The target was Mediator complex subunit 10 from Pseudomonadota, possibly a single domain of the protein.

Target sequence: MIERDDVDKLERLIGQLDAVFLEIEKLSKKTPNDAVNAFKLNFVNGILNDCNDFLGELYKPFESFNDFNADDLPSNSDVSFIMKQYMQATEKYRSDNIHISIGNWYYNLPEGEGSVAAAPPAKITKK

The site was mostly helical, comprising a face running from D8 to L27, a patch formed by F39, K40, F43 and I47, and R94. Target loops contributed N37 and A117 to A119. The binder was a 65-residue minibinder that met this surface with two helices and an N-terminal loop.

Starting binder sequence: LNPNTPISRENYLDLMEFLAGVGRAISYPEEKHRLSPPLQKRLAMVREWFREEQAILEEMYRRSQ

Modelled complex:
């Protein structure tokens, strides 16, 4: 079961990950080995920490990684890889909390909380 | 982002350019059709969050002057 407030948090996190990942992915293709400066890392880390807090031990993608340390000089490709793992983890969480009814997908809300439409499950493919 | 974090002009301009790229990624070209209702709602949430983050970046720079 997922509560309405958690649906909004999850949808926001998925959207944030996707939007920032698209820009990081562009940078990774141009300059994969360039280090990401501390301010961009801090921006990304905010999203990753919110994801860790939301996903919990069962769904977070890494046991020991929580966020980037600028002193490690993580590259665009490092950030792209990690963000993709979080996108897959949040989609797994979302997919486990939706169902189809009469041709439409809905979130699995507790009884009495009404209905919230959901996008169909995304097909996650390893590449 | 935190409005109390000091930022230099150089880092402000670099982060501003990065956020401009994110902004382009969440824009709709005129020839694109509407997303499904749940994805439209998601995109609206992302755009609201993004505007808030841009405002915080401007305040970070203003407070650093």
């Amino acid at each position: 079961m997922i509560e309405r407030d958690d649906v909004d948090k999850l949808e926001r996190l998925i959207g944030q990950l996707d939007a920032v990942f698209l820009e990081i992915e562009k940078l990774s293709k141009k300059t994969p080995n360039d280090a990401v400066n501390a301010f961009k890392l801090n921006f990304v880390n905010g999203i990753l920490n919110d994801c860790n807090d939301f996903l919990g031990e069962l769904y977070k993608p890494f046991e020991s990684f929580n966020d980037f340390n600028a002193d490690d000089l993580p590259s665009n490709s490092d950030v792209s890889f990690i963000m993709k793992q979080y996108m897959q983890a949040t989609e797994k969480y979302r997919s486990d909390n939706i169902h189809i009814s009469i041709g439409n997908w809905y979130y699995n809300l507790p009884e009495g909380e009404g209905s919230v439409a959901a996008a169909p499950p995304a097909k996650i493919t390893k590449k | 982002l935190n409005p109390n974090t000091p930022i230099s002009r150089e880092n402000y301009l670099d982060l501003m350019e990065f956020l401009a790229g994110v902004g382009r990624a969440i824009s709709y070209p005129e020839e694109k059709h509407r997303l499904s209702p749940p994805l439209q709602k998601r995109l609206a949430m992302v755009r609201e969050w993004f505007r808030e983050e841009q405002a915080i970046l401007e305040e970070m720079y203003r407070r650093s002057q």

All structures and effects on binding were computational predictions, not measurements. Each step altered the current lead, meaning the best design up to that point, and every change refers to a binder residue.

## Step 1: L15Y

The L15Y variant was predicted to engage the target less strongly than the starting design. In the binder's first helix, L15 rested against target K40, whereas tyrosine lay against F39 and F43. Binder L1 also lost target F43, and binder F18 lost target V20, suggesting that the larger ring disturbed the surrounding packing. Leucine was retained.

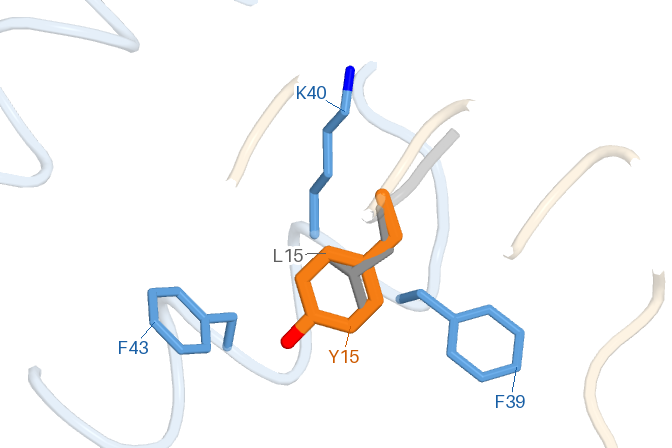
L15Y is shown with the old side chain in gray, the new one in orange, and target F39, K40 and F43 in blue. Here and below, any dashes link polar atoms that lie close in one sampled model; the text follows the consensus of the predictions, so the two can differ.

## Step 2: D14E/G21Y

The D14E/G21Y variant was modelled as binding less tightly than the current lead and was dropped. In the first helix, E14 preserved the aspartate's hydrogen bond to target N37 and salt bridge with K40, and its longer chain packed against both. Y21 leaned on target E23, which glycine had only grazed, and binder N11 gained a hydrogen bond to target N37. These added contacts did not explain the decline.

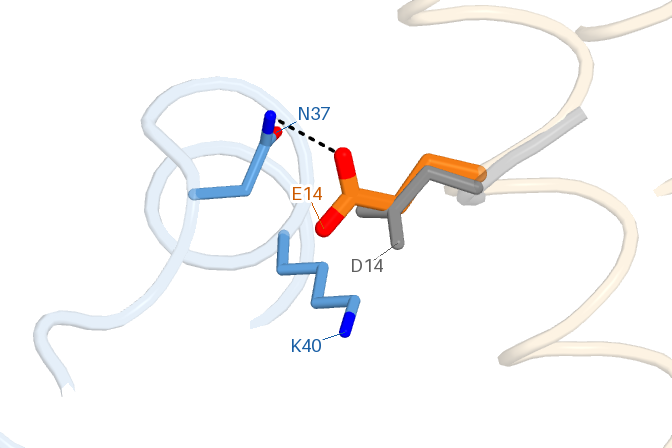
D14E is shown with target N37 and K40.

## Step 3: G21Y

With G21Y alone, predicted binding weakened sharply, and the starting design remained the current lead. Tyrosine again lay against target E23, and a bulky aromatic ring may have been a poor neighbour for a carboxylate that favors water. Because the loss was greater than in step 2, D14E had probably offset part of the penalty there.

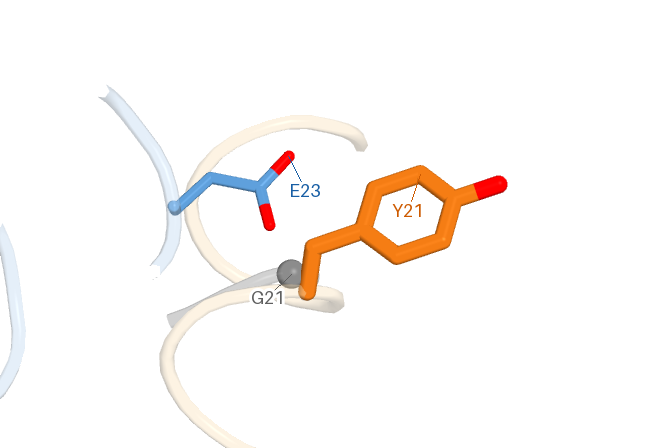
G21Y is shown beside target E23.

## Step 4: P38F

The P38F variant was computed to engage the target less strongly than the current lead. In the binder's second helix, P38 sat against target loop residues A117 and A118. Phenylalanine reached A119 as well, but binder L39 lost its own contact with that residue. The ring thus appeared to displace a neighbour from the small alanine patch, and proline was kept.

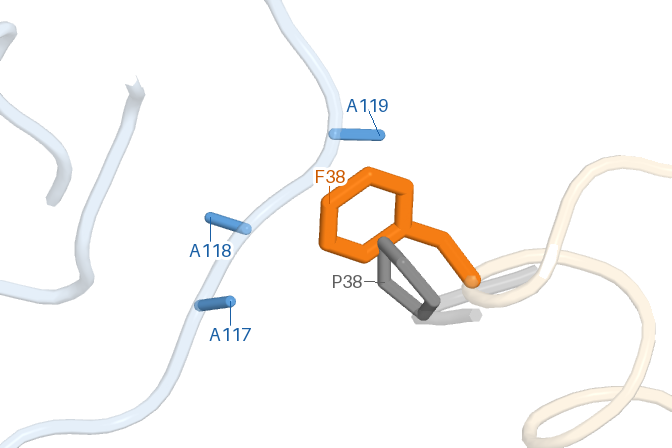
P38F is shown with target A117, A118 and A119.

## Step 5: F18I

The F18I variant was predicted to bind far less tightly than the current lead and was discarded. From the first helix, F18 had spanned target V20, E23, I24, L27, K40 and F43, whereas isoleucine reached only K40. Binder D14 lost its salt bridge with that lysine, and binder V22 and A25 lost target E23 and L22, respectively. The shorter, beta-branched side chain probably fitted this largely nonpolar surface poorly, and new packing elsewhere did not compensate.

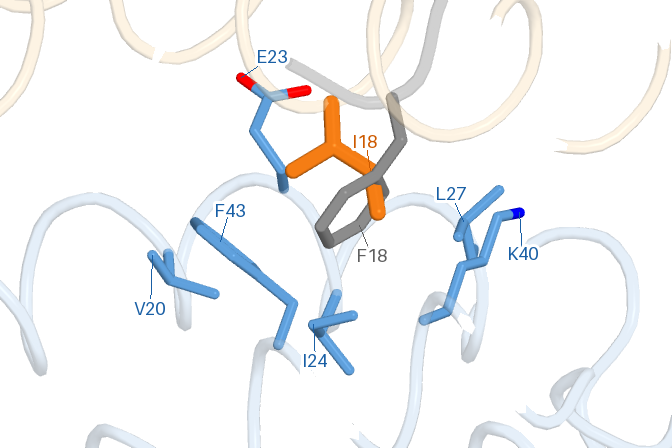
F18I is shown among target V20, E23, I24, L27, K40 and F43.

## Step 6: P6I

With P6I, computed binding held steady. Proline and isoleucine alike only brushed target F39 from the binder's N-terminal loop, so the larger hydrophobic group apparently found little to bury itself against. The change was not carried forward.

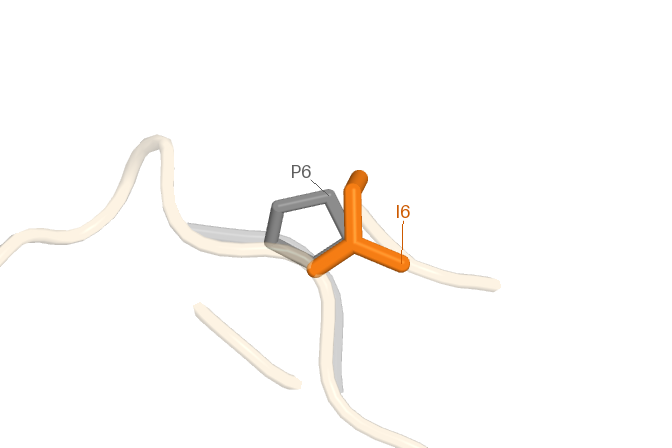
P6I is shown with no target residue near enough to be drawn.

## Step 7: M16K/L19F

The M16K/L19F variant was predicted to engage the target more strongly and became the current lead. Both positions lay in the first helix. Neither methionine nor lysine at 16 made a lasting target contact, while both leucine and phenylalanine at 19 met target F43. Pairing two aromatic rings may have improved the packing, and lysine may have suited a position outside the interface, but the step did not separate their effects.

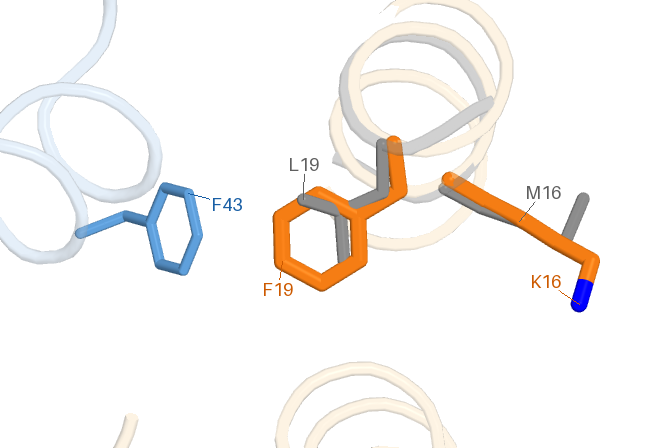
M16K/L19F is shown with target F43.

## Step 8: F19L/L39N

The F19L/L39N variant was expected to bind less tightly than the current lead and was set aside. The restored L19 still touched target F43. In the second helix, polar N39 all but lost the contact that leucine had made with target A119. Removing either the aromatic ring or the nonpolar loop contact could have caused the decline.

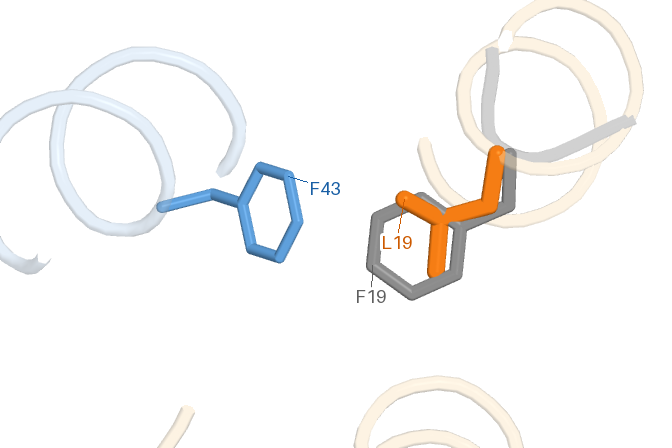
F19L is shown beside target F43.

## Step 9: V46N

With V46N, modelled binding was essentially unchanged, and valine stayed. Both side chains lay against target G15 from the second helix, and asparagine added a hydrogen bond to its backbone. Other contacts shifted in both directions. The new bond may only have repaid the cost of removing an amide from water.

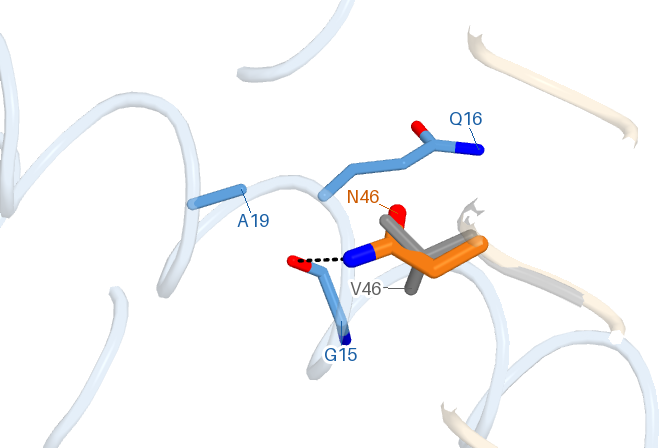
V46N is shown with target G15, Q16 and A19.

## Step 10: L15Y

The L15Y variant, now built on M16K/L19F, was computed to engage the target less strongly than the current lead. Tyrosine again left target K40 for F39 and F43, this time adding a hydrogen bond to the F39 backbone, and binder F18 again lost target V20. The repeated result suggested that leucine fitted better even when tyrosine found a polar partner, and L15 was kept.

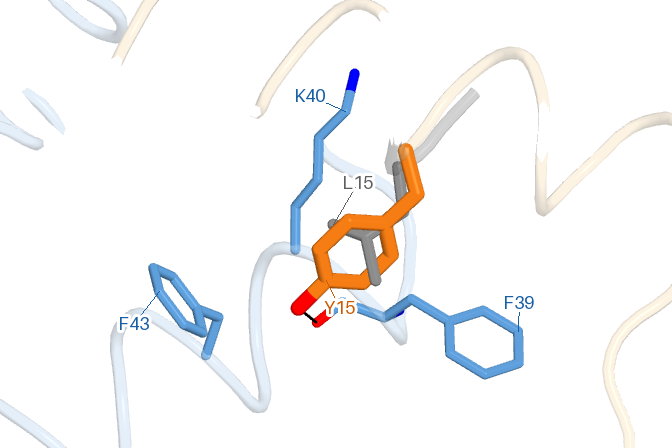
L15Y is shown with target F39, K40 and F43.

## Step 11: V22A/M45N

The V22A/M45N variant was predicted to bind much less tightly than the current lead and was rejected. In the first helix, V22 had packed against target A19 and E23, whereas alanine made only a backbone hydrogen bond to E23. In the second, M45 had stretched along target D8, E11 and R12, whereas asparagine scarcely reached R12. Binder F18 also lost target F43. Reduced nonpolar packing on both helices was a plausible cause, although neither change was tested alone.

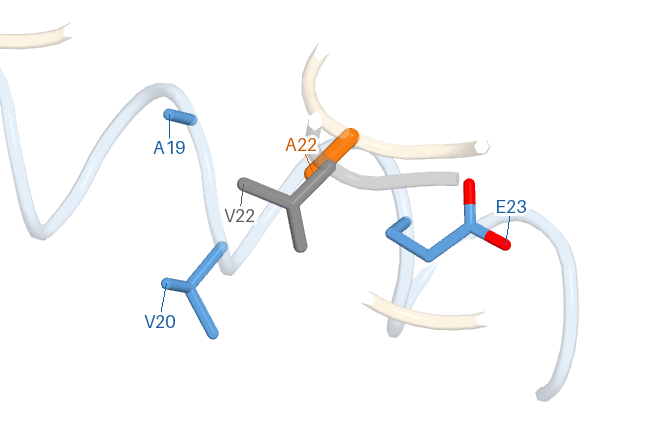
V22A is shown with target A19, V20 and E23.

## Step 12: E53N

With E53N, predicted binding stayed level, and the change was not adopted. Asparagine in the second helix rested on target F43 as glutamate had, suggesting that this contact needed no charge. A new salt bridge between binder K41 and target D8 brought no evident net benefit.

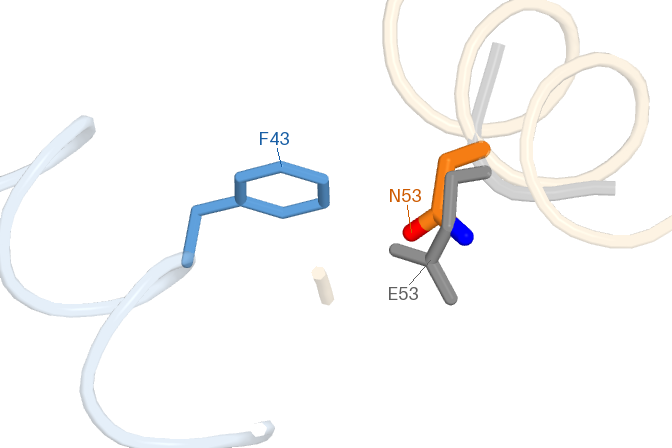
E53N is shown beside target F43.

## Step 13: P29L

The P29L variant was modelled as engaging the target more strongly and became the current lead. Proline in the first helix had made no stable target contact, whereas leucine reached target D18, A19 and L22. Binder A25 gained target A19 and binder Y28 gained target L22, although a few contacts elsewhere were lost. Leucine probably extended the hydrophobic face, and removing proline may also have favored a more regular helix.

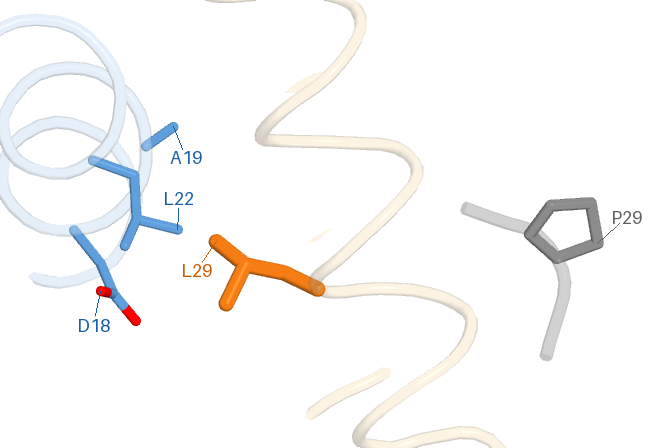
P29L is shown with target D18, A19 and L22, with the old binder superimposed on the new pose.

## Step 14: G21K

The G21K variant was expected to bind about as tightly as the current lead and was not retained. Unlike glycine, lysine packed against target E23, but it formed no salt bridge despite the opposite charge. Binder V22 lost target V20 and E23, so one contact may simply have replaced others.

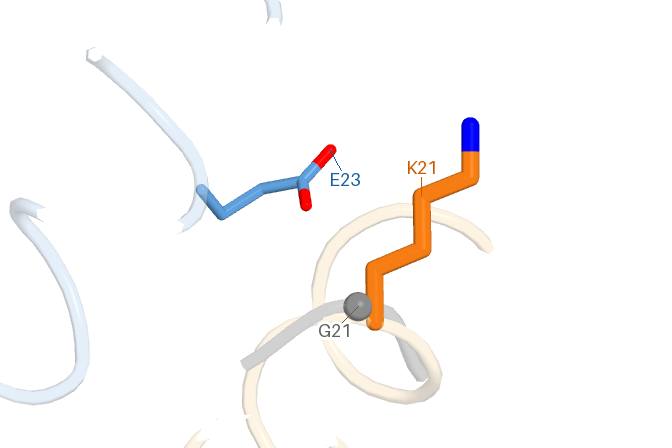
G21K is shown beside target E23.

## Step 15: P6Y/G21N

With P6Y/G21N, computed binding held steady, and neither change was kept. Y6 remained at the fringe of target F39, as proline had been, while N21 added packing and a hydrogen bond to target E23. Position 21 thus seemed to tolerate polar side chains better than tyrosine, although tyrosine had been tested there on an earlier lead.

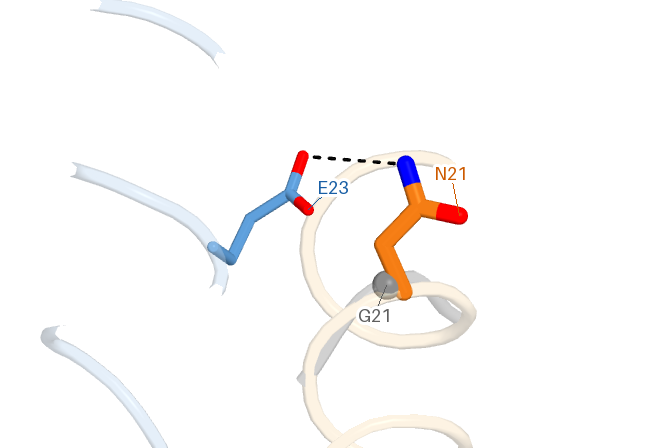
G21N is shown beside target E23.

## Step 16: F18L

The F18L variant was predicted to engage the target about as strongly as the current lead, and phenylalanine stayed. Leucine gave up target E23, I24 and L27 but held K40 and F43, while binder L15 gained target F39 and binder M45 gained target R12. Unlike isoleucine in step 5, it preserved the contact with target F43 and the binder's D14 salt bridge. Shape may therefore have mattered more than aromaticity, although the changes adopted since then could also have cushioned the loss.

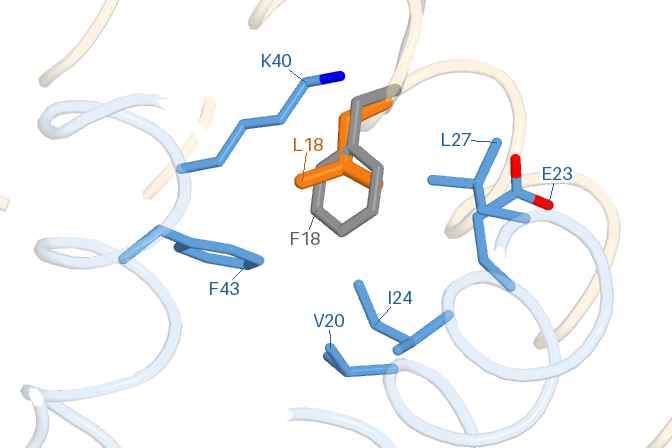
F18L is shown among target V20, E23, I24, L27, K40 and F43.

## Step 17: R42N

The R42N variant was modelled as binding far less tightly than the current lead, so arginine was kept. From the second helix, R42 had lain along target E11, I14 and G15 and formed a salt bridge with E11. Asparagine touched only E11, hydrogen bonding to its backbone, and binder M45 lost that residue. Arginine's reach and charge apparently outweighed any repulsion from nearby target R94.

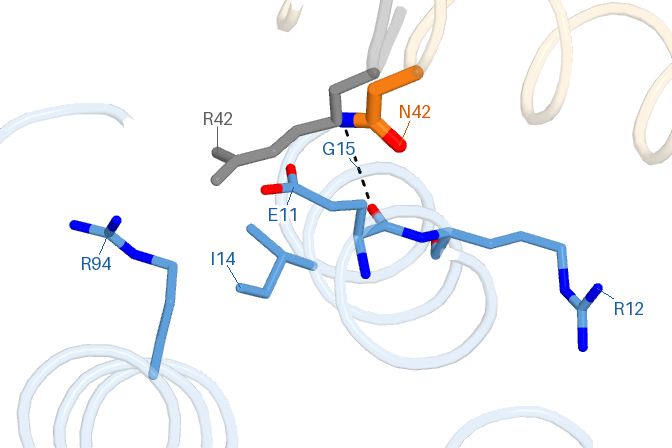
R42N is shown with target E11, R12, I14, G15 and R94.

## Final design and target preferences

The best design was M16K/L19F/P29L, reached in step 13. Its predicted binding was far better than that of the starting design, and its interface was modelled with confidence.

Final binder sequence: LNPNTPISRENYLDLKEFFAGVGRAISYLEEKHRLSPPLQKRLAMVREWFREEQAILEEMYRRSQ

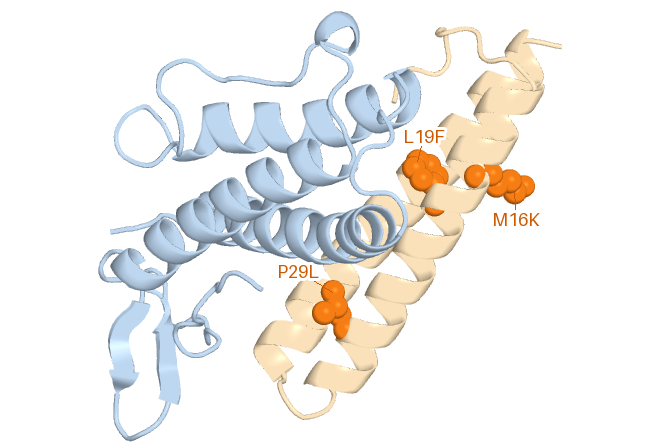
The final complex is shown with the target in pale blue, the binder in pale orange, and the side chains that differ from the start as orange spheres.

The predictions favored an extended hydrophobic face on the binder's first helix: leucine at 15 against target K40, phenylalanine or leucine at 18 reaching target K40 and F43, and leucine at 29 against target D18, A19 and L22. Phenylalanine at 19 and valine at 22 belonged to this face, although their support came only from paired changes. An acidic residue at 14 linked to target N37 and K40.

On the second helix, the predictions most clearly favored arginine at 42, with its length and positive charge set against target E11. Proline was preferred to phenylalanine at 38, and paired changes tentatively supported nonpolar side chains at 39 and 45. Binder W49 contacted target Q16, F43 and I47 but was never varied.

The predictions argued against tyrosine at binder positions 15 and 21, isoleucine at 18, asparagine at 42, and shortening 22 and 45 together. Positions 6, 46 and 53 tolerated the replacements tried. Added hydrogen bonds did not raise predicted binding above the current lead, whereas both gains accompanied a larger hydrophobic side chain facing a nonpolar part of the target.